Substitutions in a nanobody designed against a bacterial DUF523 protein

The starting design was a 117-residue nanobody (VHH) directed at a bacterial DUF523 domain-containing protein. All structures and binding outcomes here came from computational prediction, and none was measured.

Target sequence: MLVSACLLGCRCRWDGRDKLDAALVGRIGSDAVAFCPEEAAGLGTPRPRASFQGGDGEAVWSGKARVLDEHGRDVTRDFKRGAARALAAALGAGLTSAVLKEGSPSCGTGWVEVEGVRVGGVGVTAALFARAGLMTAPA

Starting nanobody: EVQLVESGGGLVQTGGSLRLSCTASGSISSFLLIGWYRQVPGTQYELVAGIDNTDFDFYEDSVKGRFTISRDNAKNTLYLQMNSLKPEDTGMYYCAGVPRLPRSASWGQGTQVTVSS

Predicted complex (target, then binder):
């Protein structure tokens, strides 16, 4: 299964921290493939915090929304590229499932923040994975 | 299920060009994202180039300016024009697509590209 890298202790979040989930690590063992779509997009760590404008990750793939960083830069293309790279890693390893960091503009599976408001929705990577037929679960 | 078939791979000298084709058994416009992926020996699969349903294209940094992705919806074919080829471009190249509707991703069998020095 592919797992958001910060959940496995990788310090690749926008603020350079992790979100280690020790219970998840114990359940998955050595079979996890760690991946950070935002680092894979070339955005670096640390990086300005990113958020949605106009809708969630589904809306991004429909051309109706975008992802902006806190400096006002449009990073939508970078988020799409990172999602495509994450999918390549998952499909190339023959994976059928992913555990994704909840609330992330890339990885959220149940909710994200759009223009500062928590809404039901999905991140850019989560949307692509669901459309590719991967099972996604929050962490 | 839409099948994807790659062609156009082969052996080429450094600095040479190849054009890869990927023909879909159904409508290529049915994909949210379709693109080219490669596995270079000793590495993970990587995105080479992709194009979404709004013609928003993406390139891996090492191929940007050398490779061009395009599609012909009338022929249900995706292309990758590869110019200025280098030995590090050697690998198995796959065409893959993510449907607009929730379904399994489509993945081709691959075509080998070998760039000799």
């Amino acid at each position: 299964m592919l797992v958001s890298a910060c959940l496995l202790g990788c310090r690749c979040r926008w603020d350079g921290r992790d979100k280690l989930d020790a219970a998840l690590v114990g359940r998955i063992g050595s079979d996890a493939v760690a991946f950070c779509p935002e680092e894979a997009a070339g955005l670096g760590t640390p990086r300005p915090r990113a958020s949605f404008q106009g809708g969630d990750g589904e809306a991004v793939w429909s051309g109706k929304a975008r992802v902006l960083d806190e400096h006002g830069r449009d990073v939508t293309r970078d988020f799409k590229r990172g999602a495509a790279r994450a999918l390549a890693a998952a499909l190339g390893a023959g994976l059928t499932s992913a555990v994704l960091k909840e609330g992330s503009p890339s990885c959220g599976t149940g909710w994200v923040e759009v223009e500062g408001v928590r809404v039901g929705g999905v991140g850019v990577t989560a949307a692509l994975f669901a459309r590719a037929g991967l099972m996604t679960a929050p962490a | 299920e839409v099948q994807l078939v790659e062609s156009g791979g082969g052996l080429v000298q450094t600095g040479g060009s190849l054009r890869l084709s990927c023909t879909a058994s159904g409508s290529i416009s049915s994909f949210l994202l379709i693109g080219w992926y490669r596995q270079v020996p000793g590495t993970q699969y990587e995105l080479v180039a992709g194009i979404d349903n709004t013609d928003f294209d993406f390139y891996e940094d090492s191929v940007k300016g050398r490779f061009t992705i395009s599609r012909d919806n009338a022929k249900n074919t995706l292309y990758l024009q590869m110019n200025s080829l280098k030995p590090e471009d050697t690998g198995m190249y796959y065409c893959a697509g993510v449907p607009r509707l929730p379904r399994s991703a489509s993945w081709g069998q691959g075509t080998q590209v070998t760039v000799s020095s």

Residues are numbered sequentially along each chain, not by an antibody scheme. The nanobody sat against a largely helical surface, using its framework as well as its three CDR loops. In CDR1, L32 rested on target W61 and R131, and L33 on target L128. In CDR2, D52 formed a salt bridge with target K80, while F56 and F58 lay against target R77 and K80, respectively. Framework residues Y37, Y45, L47 and W107 covered target A88, G92, R85 and L91, in that order. In CDR3, V98 touched target L128, R131 and A132, R100 made a backbone hydrogen bond to target R131, and A105 met target A132. Each round changed the nanobody and was compared with the current lead, the best design up to that point.

Round 1. The combination of F56Q and F58W in CDR2 with A105W in CDR3 was predicted to be unfavorable for binding. Before the change, the two phenylalanines had leaned on target R77 and K80, and A105 had sat against target A132 with a hydrogen bond between their backbones. The variant could not be placed reliably on the target, so its contacts were unknown. Tryptophan may have been too large where alanine had fitted, but any of the three substitutions could have been responsible. The starting design remained the current lead.

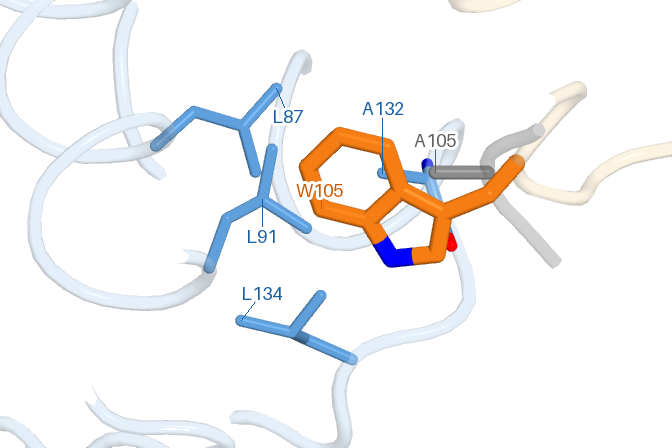
A105W near target L87, L91, A132 and L134, with the old side chain in gray, the new one in orange and target residues in blue. Only one of the repeated predictions is pictured each time, with dashes for its possible hydrogen bonds; only those that persist from model to model count as bonds in the text.

Round 2. For the variant with N53A in CDR2 and R103N in CDR3, predicted affinity rose. N53 had only grazed target W61, and A53 made no consistent contact. R103 had brushed target R131, A132 and G133, whereas N103 formed backbone-to-backbone hydrogen bonds with R131 and G133. Nanobody D52 also came to rest on target W61. Removing a positive charge beside a target arginine may have let CDR3 settle closer, though the substitutions were not tested separately. Both were carried forward.

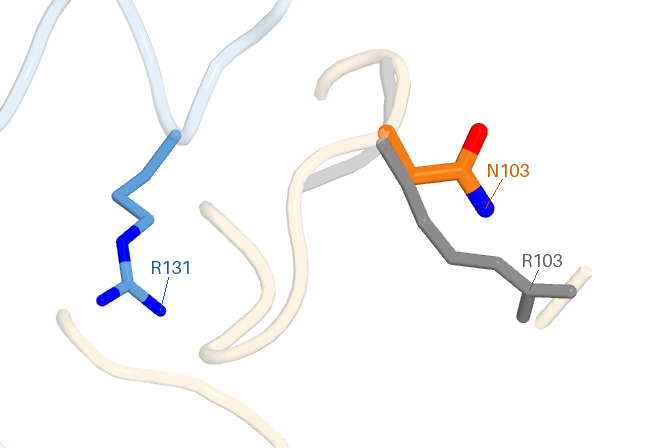
R103N beside target R131.

Round 3. In our computational screen, D52S and F58Y in CDR2, together with V98D in CDR3, were predicted to weaken binding greatly. In the current lead, D52 had touched target W61 and paired with K80, F58 had covered target K80 and R81, and V98 had nestled among target L128, R131 and A132. No dependable binding arrangement emerged for the variant. Giving up a salt bridge and putting a charge into a largely nonpolar contact were both plausible costs. The substitutions were discarded.

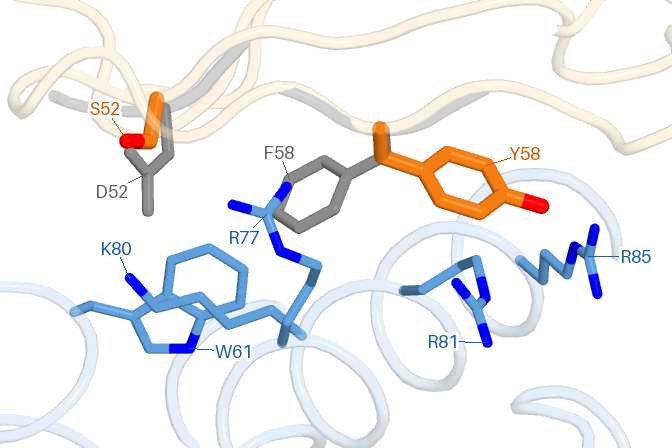
F58Y and D52S, with the variant laid onto the earlier design's pose, near target W61, R77, K80, R81 and R85.

Round 4. F56D in CDR2 with R100I in CDR3 was computed to be favorable for binding. F56 had simply lain against target R77, but D56 formed salt bridges with both R77 and K80, a natural match for this positively charged helix. I100 kept the hydrogen bond to target R131, which used the backbone and needed no arginine side chain. Framework D61 also gained a salt bridge with target R81. Better charge matching from either substitution could have explained the gain, and the pair entered the current lead.

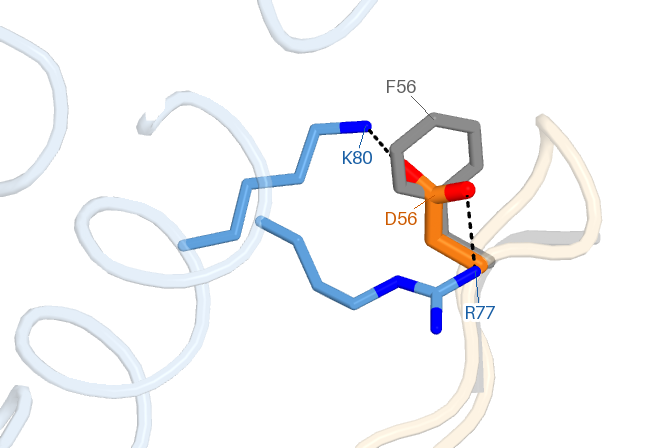
F56D beside target R77 and K80.

Round 5. With T54G, D57I and F58L, all in CDR2, expected affinity rose. T54 had hydrogen-bonded to target K80, whereas G54 bonded backbone to backbone with target W61. Position 57 gave up a salt bridge with target R77 for a glancing contact. L58 kept the phenylalanine's contacts with target R77 and K80 but not R81. Elsewhere, nanobody L33 moved from target A84 to W61, L47 moved from target R85 to A84, Y45 reached target A88, and D61 lost its salt bridge. Glycine's flexibility may have allowed a fit against the target backbone that outweighed the lost charge pairs. All three substitutions were kept.

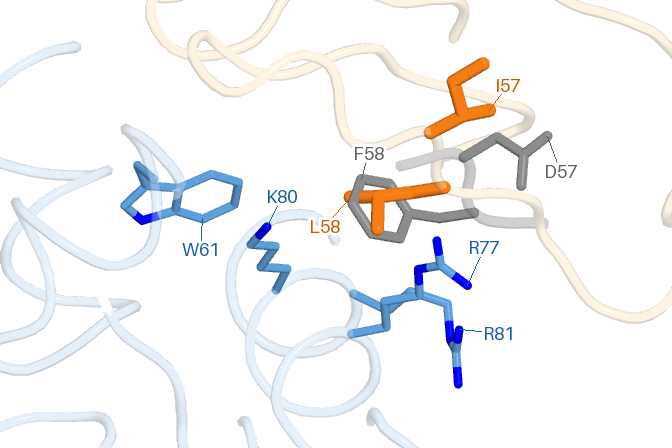
F58L and D57I near target W61, R77, K80 and R81.

Round 6. A53L in CDR2 was predicted to leave binding essentially unchanged. By now A53 had its own backbone hydrogen bond to the backbone of target W61. L53 preserved it and added a contact with target S62. The position therefore seemed to contribute through its main chain, with room for a leucine but little reward for one. Alanine was retained.

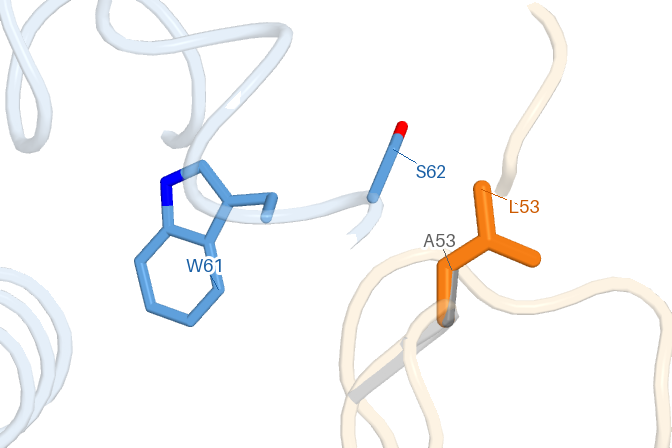
A53L beside target W61 and S62.

Round 7. L58Y in CDR2, combined with P99W and N103V in CDR3, was modelled as strongly unfavorable for binding. Y58 lay on target R85 instead of R77 and K80. W99 made no lasting contact where proline had skimmed target R131. V103 rested on target L128, R131 and A132 but lacked the asparagine's backbone bond to G133. Nanobody L33, Y45 and L47 also lost the contacts gained in round 5. These widespread changes suggested that the whole nanobody had shifted into a poorer position. None of the substitutions was kept.

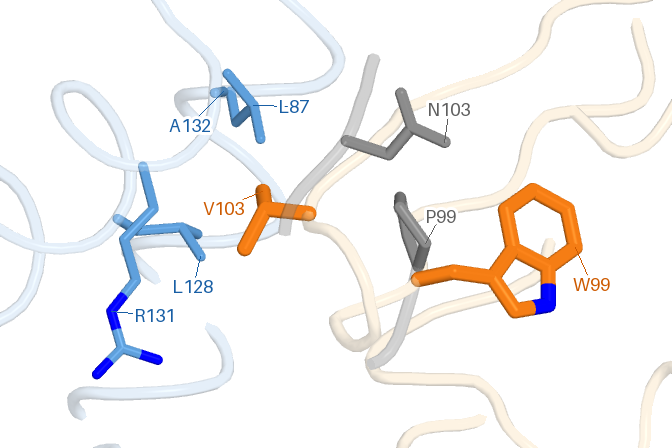
N103V and P99W, with the old binder laid onto the new pose, near target L87, L128, R131 and A132.

Round 8. For the variant carrying D52S and A53Y in CDR2 and S104L in CDR3, predicted affinity fell sharply. S52 still touched target W61 but offered K80 only a hydrogen bond in place of a salt bridge. Y53 leaned on target S62, and both positions 53 and 54 lost their backbone bonds to target W61. L104, like the serine, stayed at the fringe near target A132, while N103 lost its bond to target G133. Weaker anchoring of CDR2 was a likely cause, though it could not be traced to one substitution. The current lead stood.

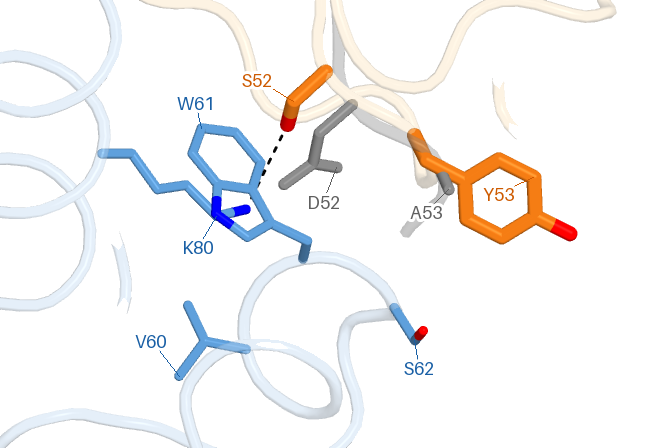
D52S and A53Y near target V60, W61, S62 and K80.

Round 9. In the calculations, L33F in CDR1 with L101Y and P102L in CDR3 left binding about the same. F33 kept the leucine's contacts with target W61 and L128 and also reached A84. Position 101 remained marginal, and L102 touched target R131 more lightly than proline had. Nanobody Y37 and S104 gained hydrogen bonds to the backbones of target A84 and R131, respectively, while Y45 left target A88 and N103 lost its bond to target G133. Gains and losses apparently balanced, and the variant was not adopted.

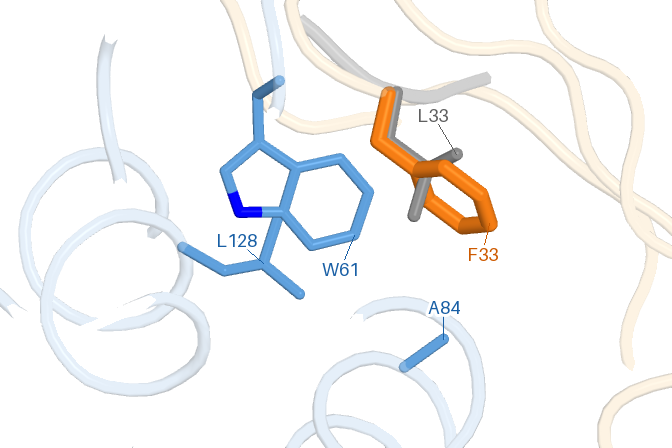
L33F among target W61, A84 and L128.

Round 10. G54K and I57D in CDR2, with N103A in CDR3, were predicted to be highly unfavorable for binding. K54 lay against target G63, and the backbone bonds from positions 53 and 54 to target W61 disappeared. D57 restored the salt bridge with target R77 and added a backbone hydrogen bond to it, while A103 bonded to the backbones of target R131 and G133. Those additions did not rescue the variant, which suggested that the fit at target W61 mattered more. All three were dropped.

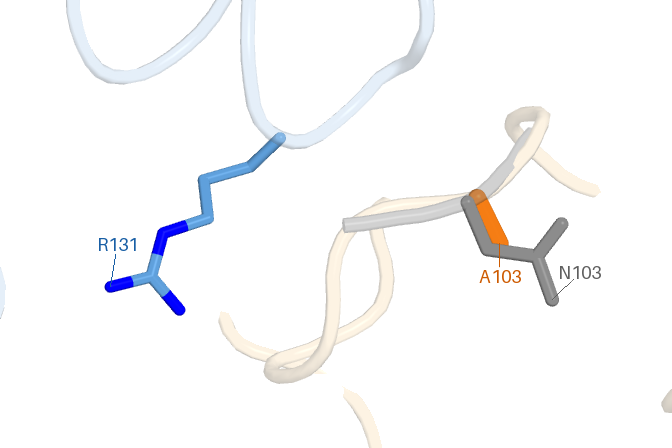
N103A beside target R131.

Round 11. With P99F alone, in CDR3, modelled affinity rose. The residue's own contacts did not explain this, since phenylalanine, like proline, only skimmed target R131. Its neighbors changed, however. I100 traded its backbone bond to R131 for packing against it, N103 left target G133 to lie against R131 and hydrogen-bond to it, and P102 drew away from R131. Phenylalanine may have acted indirectly by reshaping the loop, something the tryptophan in round 7 could not be judged on because of its accompanying substitutions. P99F joined the current lead.

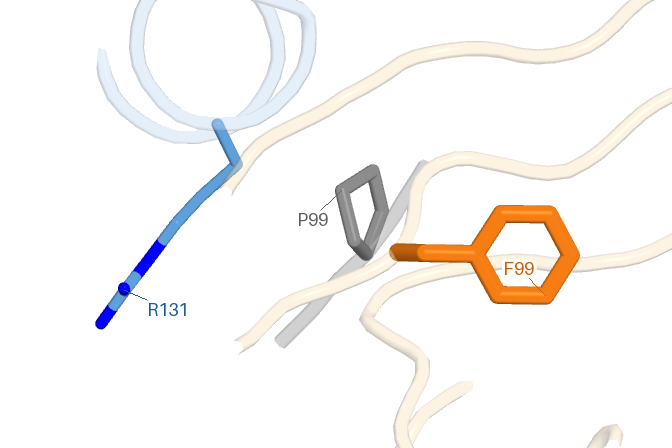
P99F near target R131.

Round 12. L58M in CDR2 plus N103K in CDR3 was predicted to weaken binding substantially. M58 kept the contact with target K80 but lost R77. K103 still lay on target R131, but its hydrogen bond went to the backbone of target A130. Nanobody G54 lost its bond to target W61, and both I100 and S104 lost contacts with target R131. A positive charge beside that arginine may have unsettled CDR3 while CDR2 also loosened. Neither substitution was retained.

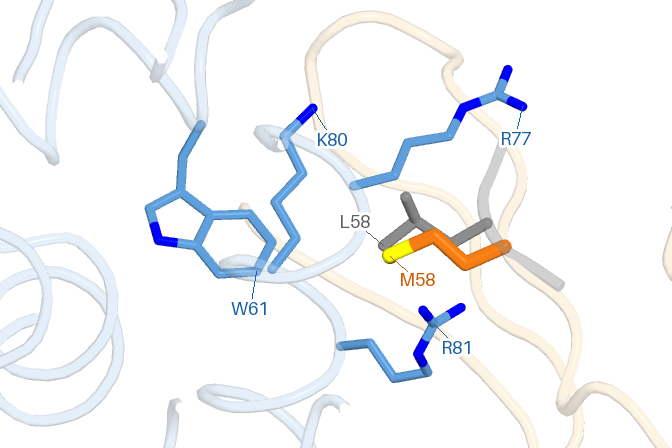
L58M near target W61, R77, K80 and R81.

Round 13. D56Q together with L58M, both in CDR2, was computed to be unfavorable for binding. Uncharged Q56 gave up the salt bridges with target R77 and K80 and only brushed target G63 and K80. M58 again touched K80 without R77, and framework K64 ended up close to the like charge of target R77. That arginine had thus lost two partners, which may have accounted for the decline. The current lead was unchanged.

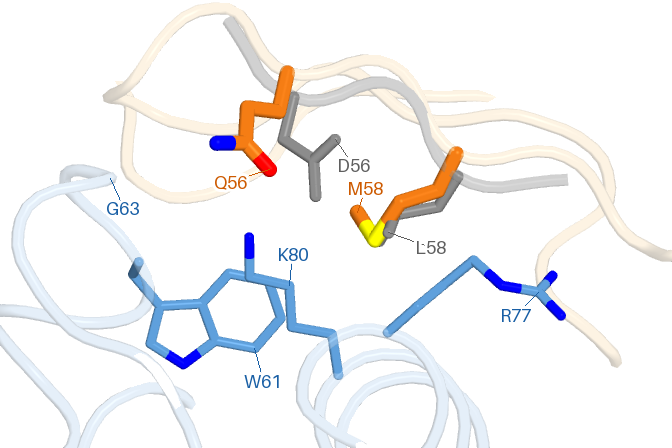
L58M and D56Q near target W61, G63, R77 and K80.

Round 14. For D56Q on its own, predicted affinity stayed level. Both salt bridges were again lost, Q56 only grazed target K80, and nanobody K64 again approached target R77. These charge pairs evidently added little, perhaps because exposed charges are already well satisfied by water. The comparison pointed to L58M, at least alongside Q56, as the source of the loss in round 13. It also cautioned against crediting the gain in round 4 to the salt bridges. D56 stayed in place.

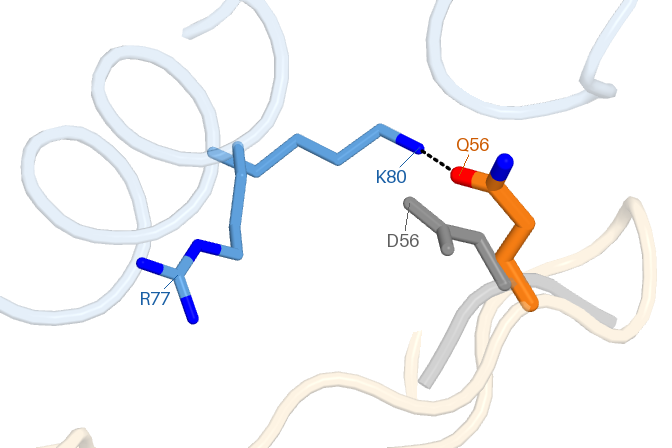
D56Q beside target R77 and K80.

Round 15. In our computational screen, D52P and G54K in CDR2 were predicted to weaken binding severely. P52 lost the salt bridge with target K80 and made only faint contact with K80 and W61. K54 again lay on target G63 instead of bonding to W61. Nanobody A53 and D55 picked up contacts with target K80, but L33 slid from target W61 to A84, Y37 left A84, and E46 lost a salt bridge with target R85. A rigid proline and the loss of glycine probably distorted the loop, though their shares could not be separated. The variant was set aside.

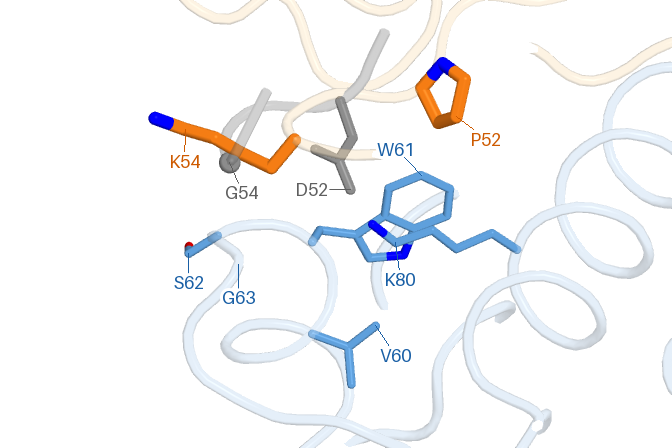
G54K and D52P near target V60, W61, S62, G63 and K80.

The best design overall came from round 11 and carried N53A, T54G, F56D, D57I, F58L, P99F, R100I and R103N. It was predicted to bind far better than the starting design, with a well-defined modelled interface.

Final nanobody: EVQLVESGGGLVQTGGSLRLSCTASGSISSFLLIGWYRQVPGTQYELVAGIDAGDDILYEDSVKGRFTISRDNAKNTLYLQMNSLKPEDTGMYYCAGVFILPNSASWGQGTQVTVSS

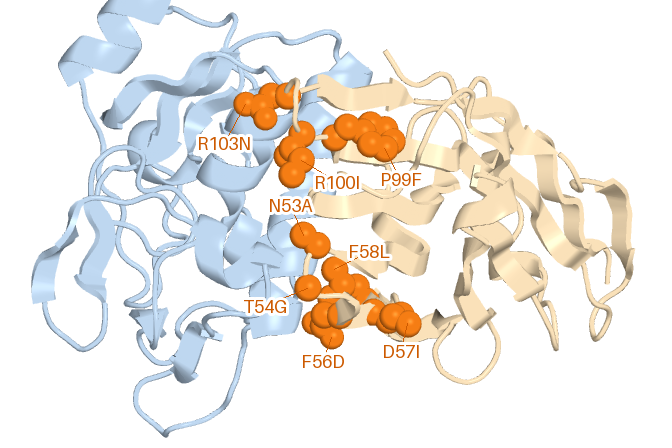
The final complex, with the target in pale blue, the nanobody in pale orange and side chains that differ from the start as orange spheres.

The predictions favored a binder that fitted closely around target W61, with nonpolar L32 and L33 bridging it to target L128 and the backbones of A53 and G54 bonding to its main chain. Position 53 accepted alanine or leucine. Every variant that replaced G54 or D52, the partner of target K80, fared much worse, although neither was changed alone. Along target R77 and K80, leucine at 58 appeared preferable to methionine, while position 56 did about as well with glutamine as with aspartate.

Around target R131 and A132, the favored CDR3 was uncharged, with V98, I100, N103 and a small A105 in contact, S104 bonding through its backbone, and F99 apparently shaping the loop. Framework Y37, Y45, L47 and W107 covered the small target residues A84, A88 and G92, while E46 and E60 paired with target R85. On the evidence of combined substitutions, the changes to avoid were a positive charge at 54 or 103, an acid at 98, and large rings such as tyrosine at 53 or 58 and tryptophan at 58 or 105. Overall, the predictions favored preserving backbone fit and close packing over adding surface salt bridges.